The target was probable monothiol glutaredoxin 2: MLENKNFKFIENEIKNNKVVLFMKGIKKSPACGFSGTVVAILNKLGVEFRDINVLFDAELREDLKKFSDWPTFPQLYINGELVGGCDIARELYQSGELEKMLKAYTR

The starting binder was a nanobody, numbered sequentially along its chain, as was the target: QLQLVESGGGLVQAGGSMRLSCAASGSISNYVVGWHRQAPGKQRELVAAILLSYPNYDDSVKGRFTISRDNTKNTVYLQMNSLKVEDTAVYYCARPRSPGDRRTKYWGQGTQVTVSS

Folding the sequences together gives this model.
Amino acid sequence: MLENKNFKFIENEIKNNKVVLFMKGIKKSPACGFSGTVVAILNKLGVEFRDINVLFDAELREDLKKFSDWPTFPQLYINGELVGGCDIARELYQSGELEKMLKAYTR
Amino acid sequence: QLQLVESGGGLVQAGGSMRLSCAASGSISNYVVGWHRQAPGKQRELVAAILLSYPNYDDSVKGRFTISRDNTKNTVYLQMNSLKVEDTAVYYCARPRSPGDRRTKYWGQGTQVTVSS
């Protein structure tokens, strides 16, 4: 019933950006190793992505967990769909599947 | 319509173990499936989730709970060990309606877990 402002924000970001990374820190300066790993993978694939720092917004962090059903960070979205966190992103990268999923978003 | 049915709850003494099941009437294989709980007078909270073969846990249950799935049975399990009185809650499983529609979720009816001291 009540609209959650953060749910609307999250929906808009994942709808309006083909690749979104909710992370601790920013892509130029990740604040944790898990977030940094996903950034490094995306940079290595040459992918344009929207980074959203959750470190300073405890309400957004908790609302993201409720929104995604994923209780940790980072959280990677591609085409509005949760791909997962660091472990899934790494696995998909190592298998070549992440590159295939992101092919339209590289230079 | 996807149906989710939780089972396996009951009464257990503190320190004990219990395994919950969430049986789905359709495919769960490409969806995140989450276990949530709601204690009396509290808001529902996510405690564990699984996407593909990758489990993930809230800090309050890490090391004590294990989530797993059997895609051939369309079932997700929550193994709860070292149970504490504060784990007492109704436990629900949930799956989003689609990968892109996370506001709308399918929910089970819940199963009661009561941990006595």

All structures and binding outcomes were computed predictions, and none was tested by experiment.

The first variant changed binder Pro99, a CDR3 residue lying against target Glu81, to Arg. With this mutation, the binder was predicted to bind more tightly. Arg99 kept the contact and added a salt bridge to Glu81, so charge pairing probably helped. Elsewhere, binder Tyr54 gained a hydrogen bond to target Glu91, and binder Arg103 met target Phe67. This variant became the template, the best design so far, on which new mutations were made.

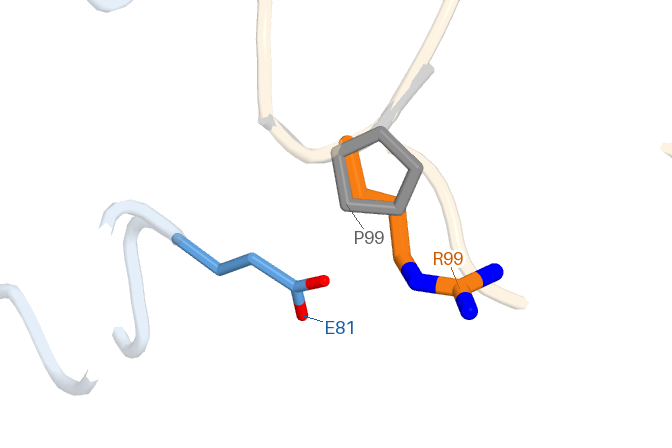
Pro99 to Arg beside target Glu81, with the old side chain gray, the new one orange and the target blue. Here and below, any dashes link polar atoms that lie close in one sampled model; only those that persist from model to model count as bonds in the text.

Binder Ala49 in CDR2, which rested on target Trp70, was mutated to Lys. This left a far weaker predicted binder, and the template was kept. No reliable binding pose emerged; a long, charged side chain probably could not fit where a methyl group had met the indole ring.

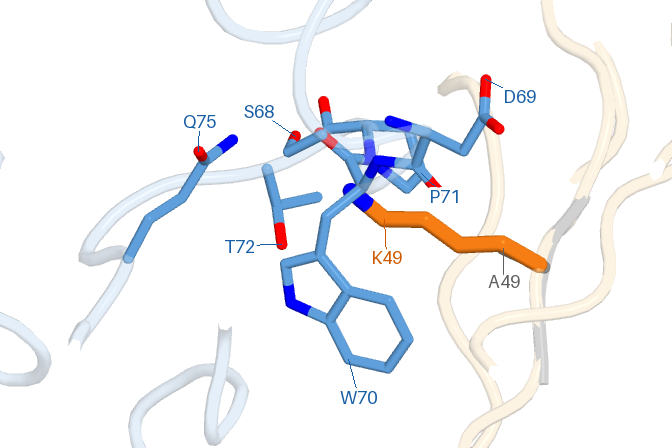
Ala49 to Lys, superimposed on the template's pose, near target Asp69, Trp70 and Pro71.

Binder Asn56 to Gln lengthened a CDR2 side chain that touched target Trp70, Pro71 and Thr72 and hydrogen-bonded to Thr72. The predicted effect on binding was about neutral, and Asn was retained. Gln made the same contacts, suggesting that either amide could serve.

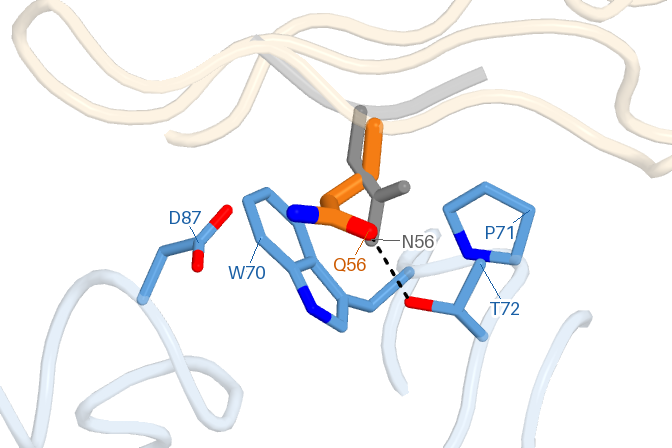
Asn56 to Gln with target Trp70, Pro71 and Thr72.

Binder Ala49, next to target Trp70, was changed to Thr. Relative to the template, the mutation weakened the modelled interaction and was dropped. The binder could not be placed with confidence. As with Lys, added bulk and polarity seemed poorly suited to this spot.

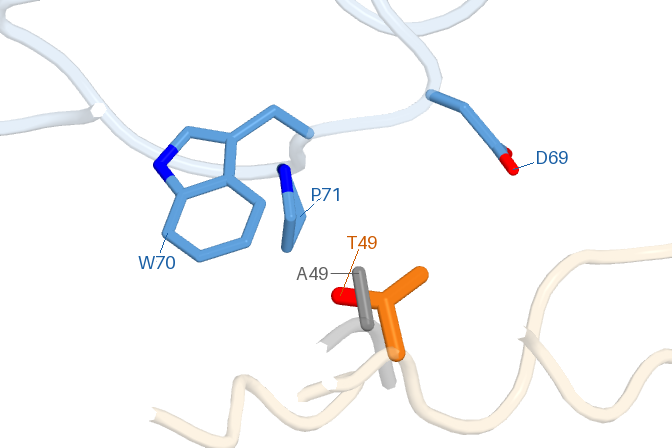
Ala49 to Thr with target Asp69, Trp70 and Pro71.

Binder Tyr54 in CDR2 lay against the target's helical residues Asp87, Ile88 and Glu91, hydrogen-bonding to the last, and was mutated to Phe. The binder bearing Phe54 was predicted to hold the target better than the template, which it replaced. The ring kept all three neighbors without the hydrogen bond. Aromatic packing apparently mattered more, and the hydroxyl may have cost more to remove from water than its bond repaid.

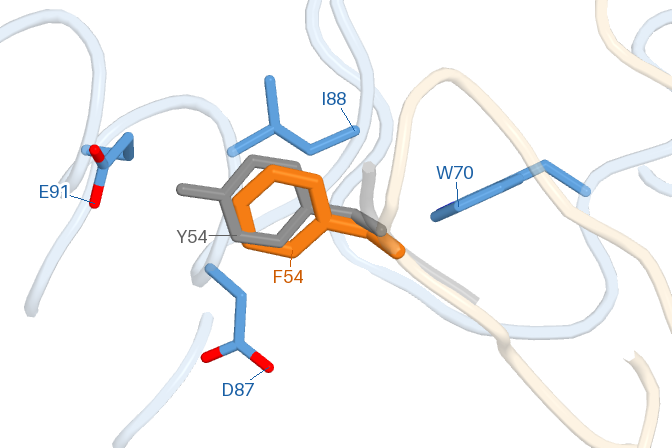
Tyr54 to Phe with target Asp87, Ile88 and Glu91.

Binder Lys105 to Tyr altered a CDR3 residue that lay along target Asp69, formed a salt bridge with it, and hydrogen-bonded to the backbone of target Lys66 and Phe67. Predicted affinity was severely compromised, so Lys stayed. No dependable complex was obtained, probably because a neutral ring could not replace an ammonium group held between a carboxylate and backbone carbonyls.

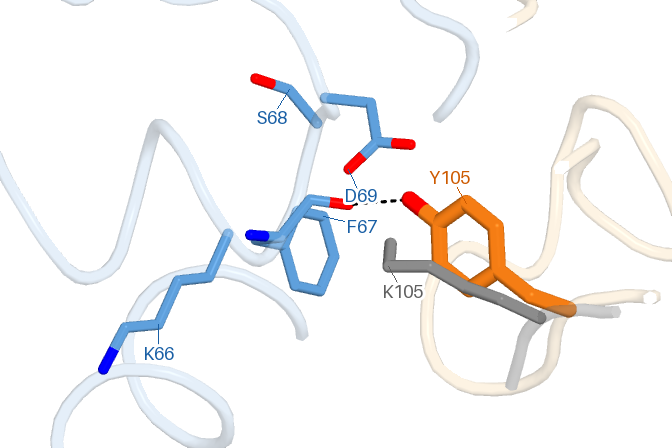
Lys105 to Tyr with target Lys66, Phe67 and Asp69.

Binder Arg99, which in the current template touched target Glu81 without a salt bridge, was changed to Phe. With Phe99, the binder was expected to bind less tightly, and the variant was set aside. The ring still contacted Glu81, to which the backbone of binder Gly100 gained a hydrogen bond. Losing the positive charge near this acid plausibly outweighed that gain.

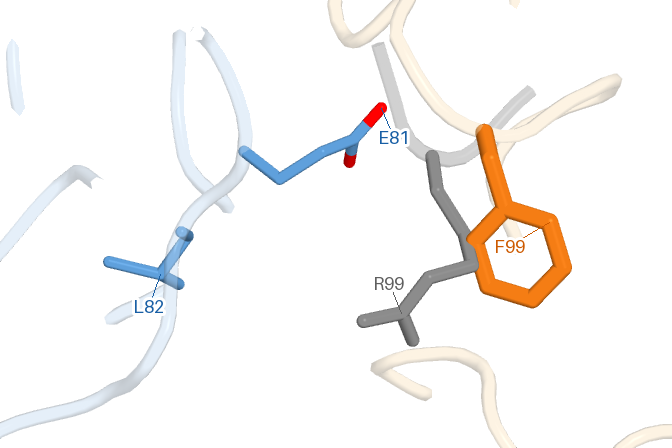
Arg99 to Phe with target Glu81 and Leu82.

Binder Leu51 in CDR2, nestled against target Trp70 and Ile88, was mutated to Gln. The result was a much weaker binder in the prediction and was not kept. Its pose was uncertain, but burying a polar amide among these hydrophobic residues was likely costly.

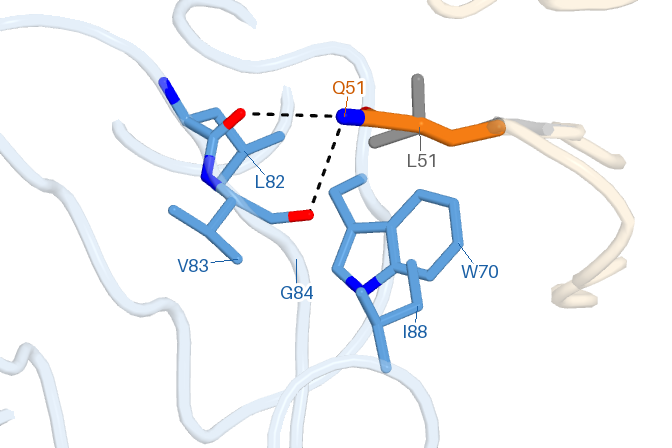
Leu51 to Gln with target Trp70, Leu82 and Ile88.

Binder Leu51 to Tyr put an aromatic ring at the same contact with target Trp70 and Ile88. The computed effect was a large impairment, and Leu remained. Again no convincing pose was found. Together, the two variants suggested a site selective for both aliphatic character and size.

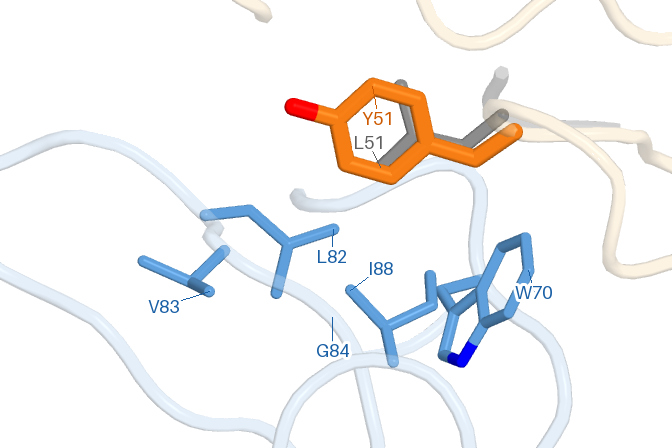
Leu51 to Tyr with target Trp70, Leu82 and Ile88.

Binder Arg99, adjoining target Glu81, was changed to His. Compared with the template, which was retained, the predicted interaction was weaker. His99 only grazed Glu81, and binder Lys105 lost its hydrogen bond to the backbone of target Phe67. Like Pro and Phe, the mostly neutral His presumably lacked the reach and charge of Arg.

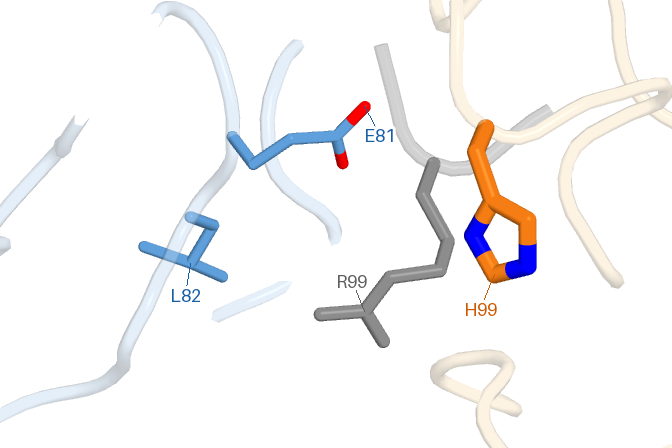
Arg99 to His with target Glu81 and Leu82.

Binder Lys105, the partner of target Asp69 and the Lys66 and Phe67 backbone, was mutated to Leu. The binder carrying Leu105 was modelled as adhering far worse than the template and was discarded. It had no well-defined pose, consistent with a hydrocarbon side chain supplying neither the salt bridge nor the hydrogen bonds.

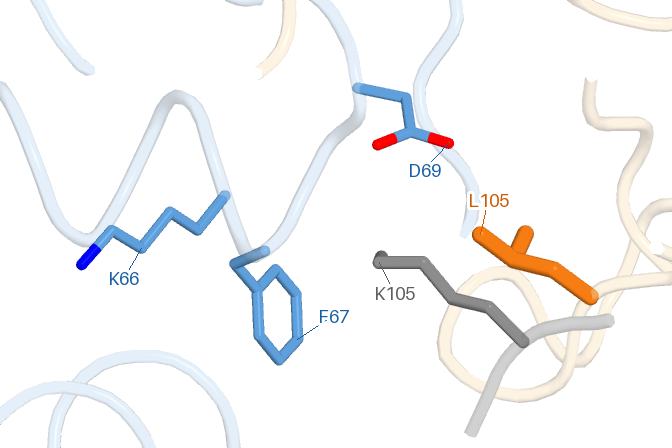
Lys105 to Leu with target Lys66, Phe67 and Asp69.

Binder Asn56 to Tyr replaced the amide that met the target loop at Trp70, Pro71 and Thr72. Computed affinity fell sharply, leaving the template unchanged. No trustworthy placement was found. Since Gln had been tolerated, the larger, rigid ring probably exceeded the available space.

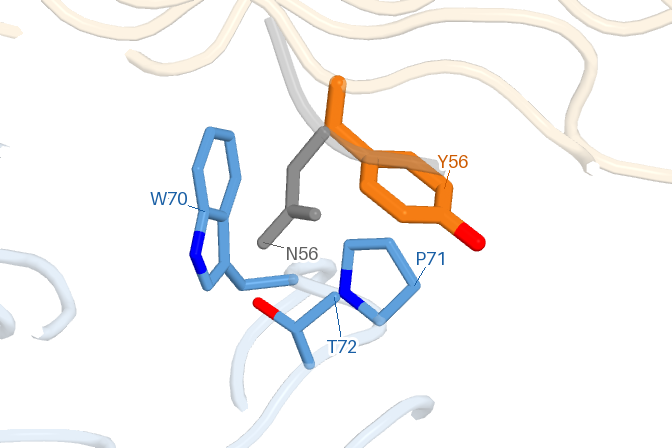
Asn56 to Tyr with target Trp70, Pro71 and Thr72.

Binder Asn56, hydrogen-bonded to target Thr72 in that same loop, was changed to Ser. With Ser56, the binder was predicted to bind more tightly and became the template. Ser kept the hydrogen bond and the contacts with target Trp70 and Pro71, though it no longer pressed against Thr72, and binder Lys105 lost its bond to the target Phe67 backbone. The contacts alone did not explain the gain; a compact hydroxyl may have bonded with less strain.

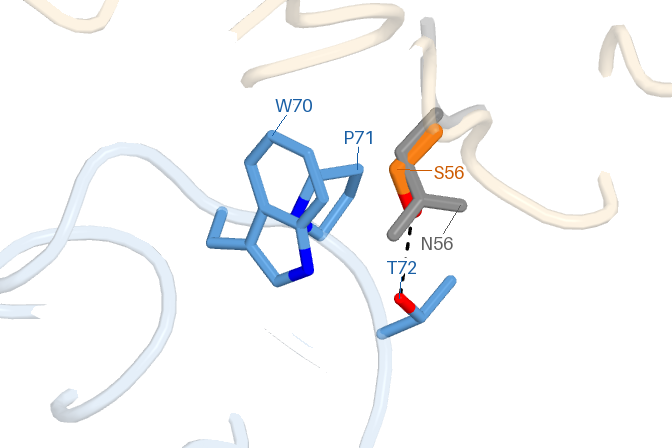
Asn56 to Ser with target Trp70, Pro71 and Thr72.

Binder Ile50 in CDR2, which only brushed target Trp70, was mutated to Leu. This gave a weaker predicted binder, so Ile was kept. Leu50 was just as peripheral, and binder Arg102 gained a hydrogen bond to the backbone of target Ser68. These contacts left the decline unexplained.

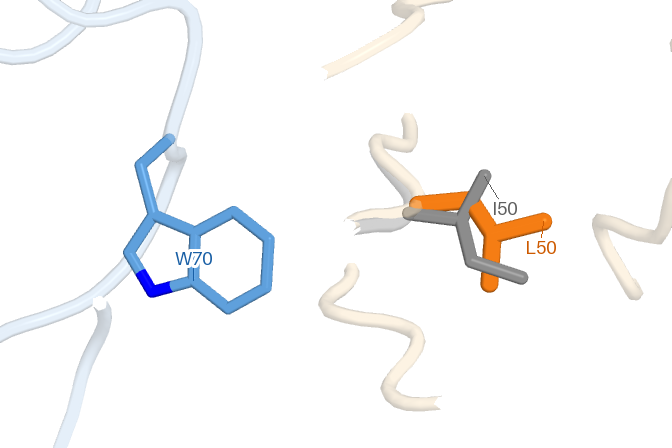
Ile50 to Leu with target Trp70.

Binder Asp58 to Phe changed a CDR2 residue that formed a salt bridge with target Lys65. A marked impairment of binding was predicted, and the mutation was not adopted. The complex could not be modelled reliably. Loss of the charge pair, or a bulky hydrophobic group at a polar position, may have been responsible.

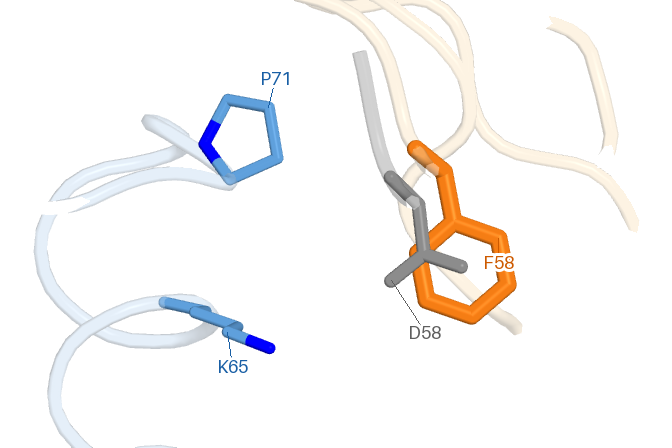
Asp58 to Phe with target Lys65 and Pro71.

Binder Phe54, resting on target Asp87, Ile88 and Glu91, was changed to Asp. Relative to the template, the computed interaction was far weaker, and Phe stayed. Asp54 kept only the packing against Ile88 and brought its negative charge close to Glu91. Repulsion probably compounded the loss of the ring shared by Tyr and Phe.

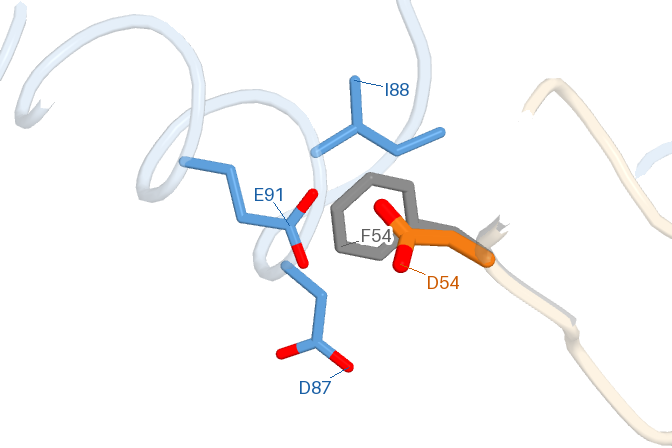
Phe54 to Asp with target Asp87, Ile88 and Glu91.

Binder Pro96 in CDR3, in marginal contact with target Asp69, was mutated to Arg. The binder bearing Arg96 was predicted to hold the target less well than the template and was dropped. Arg96 formed a salt bridge with Asp69 and a hydrogen bond to the target Phe67 backbone, while binder Arg102 bonded to the target Gly80 backbone. However, binder Arg99 lost the salt bridge to target Glu81 present in this template, binder Arg103 its packing against target Glu11, and binder Lys105 its bond to the target Lys66 backbone. The added Arg may have competed with Lys105 and unsettled the loop.

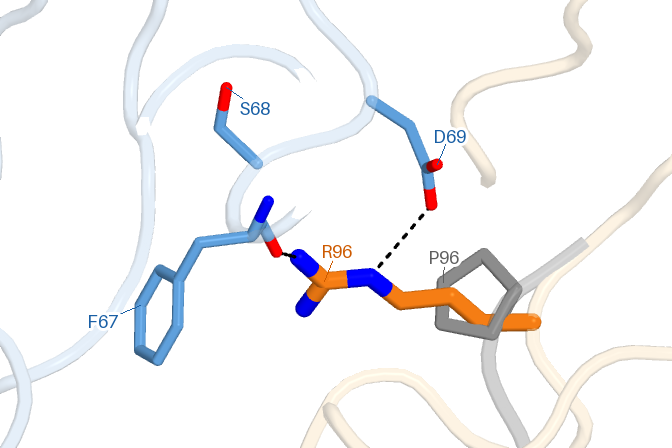
Pro96 to Arg with target Phe67, Ser68 and Asp69.

Binder Arg102 to Leu changed a CDR3 residue that leaned on target Phe67 and Leu82. Predicted affinity was greatly improved, and the variant became the template. Leu102 sat against target Phe67 and Ser68. Binder Leu51 regained contact with target Leu82 and binder Lys105 its bond to the Phe67 backbone, although binder Asp58 lost its salt bridge to target Lys65. A nonpolar side chain likely suited the surface around Phe67 better than a charged one.

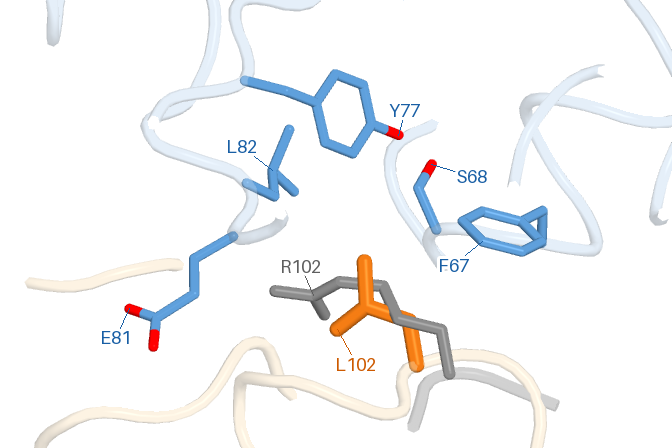
Arg102 to Leu with target Phe67, Ser68, Tyr77 and Leu82.

Binder Lys105, bonded to target Asp69 and the Lys66 and Phe67 backbone, was changed to Ile. With Ile105, the binder was expected to bind far less tightly, and the template stood. Ile105 made no consistent contact with the target. Binder Pro96, Arg99 and Leu102 gained contacts with target Asp69, Leu82 and Tyr77, respectively, while binder Val32, Leu46 and Leu51 lost theirs with target Trp70, Lys65 and Leu82. As with Tyr and Leu, removing the charged amine seemed to cost the interface an anchor.

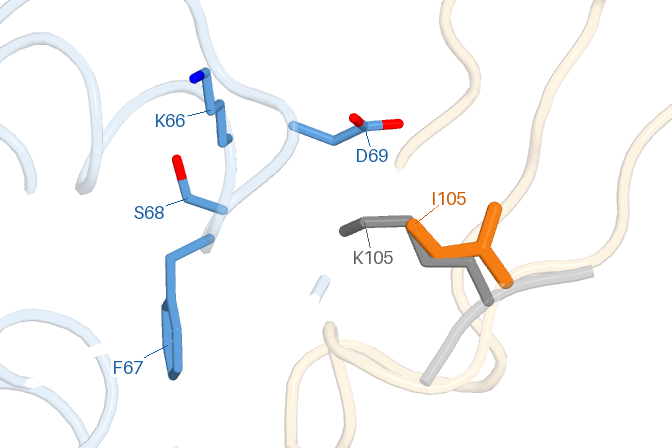
Lys105 to Ile with target Lys66, Phe67 and Asp69.

The best design combined Tyr54 to Phe, Asn56 to Ser, Pro99 to Arg and Arg102 to Leu. It had a confidently modelled interface and was predicted to bind far better than the starting nanobody. Its sequence was: QLQLVESGGGLVQAGGSMRLSCAASGSISNYVVGWHRQAPGKQRELVAAILLSFPSYDDSVKGRFTISRDNTKNTVYLQMNSLKVEDTAVYYCARPRSRGDLRTKYWGQGTQVTVSS

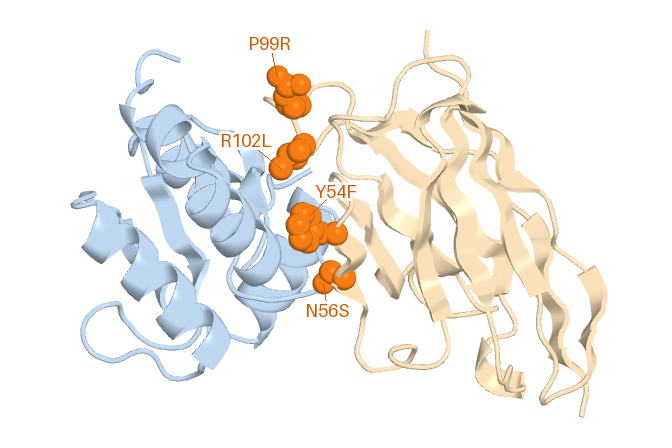
The final complex, with the target pale blue, the binder pale orange and the mutated side chains as orange spheres.

Overall, the predictions favored a binder built around the target loop from Asp69 to Thr72. Binder Lys105 paired with Asp69 and the nearby backbone, supported by a hydrogen bond from binder His36 to Asp69. Binder Val32, Leu46, Ala49 and Leu51 surrounded target Trp70, with a small side chain preferred at 49 and an aliphatic one at 51; positions 32, 36 and 46 were not varied. The binder also did best with a small hydrogen-bonding residue at 56 for target Thr72, a nonpolar ring at 54 over target Ile88, a long cation at 99 for target Glu81, and an aliphatic residue at 102 against target Phe67. The predictions disfavored uncharged replacements for binder Lys105 or Arg99, added bulk or polarity at 49 and 51, aromatic rings at 56 and 58, an acid at 54, Leu at 50 and Arg at 96.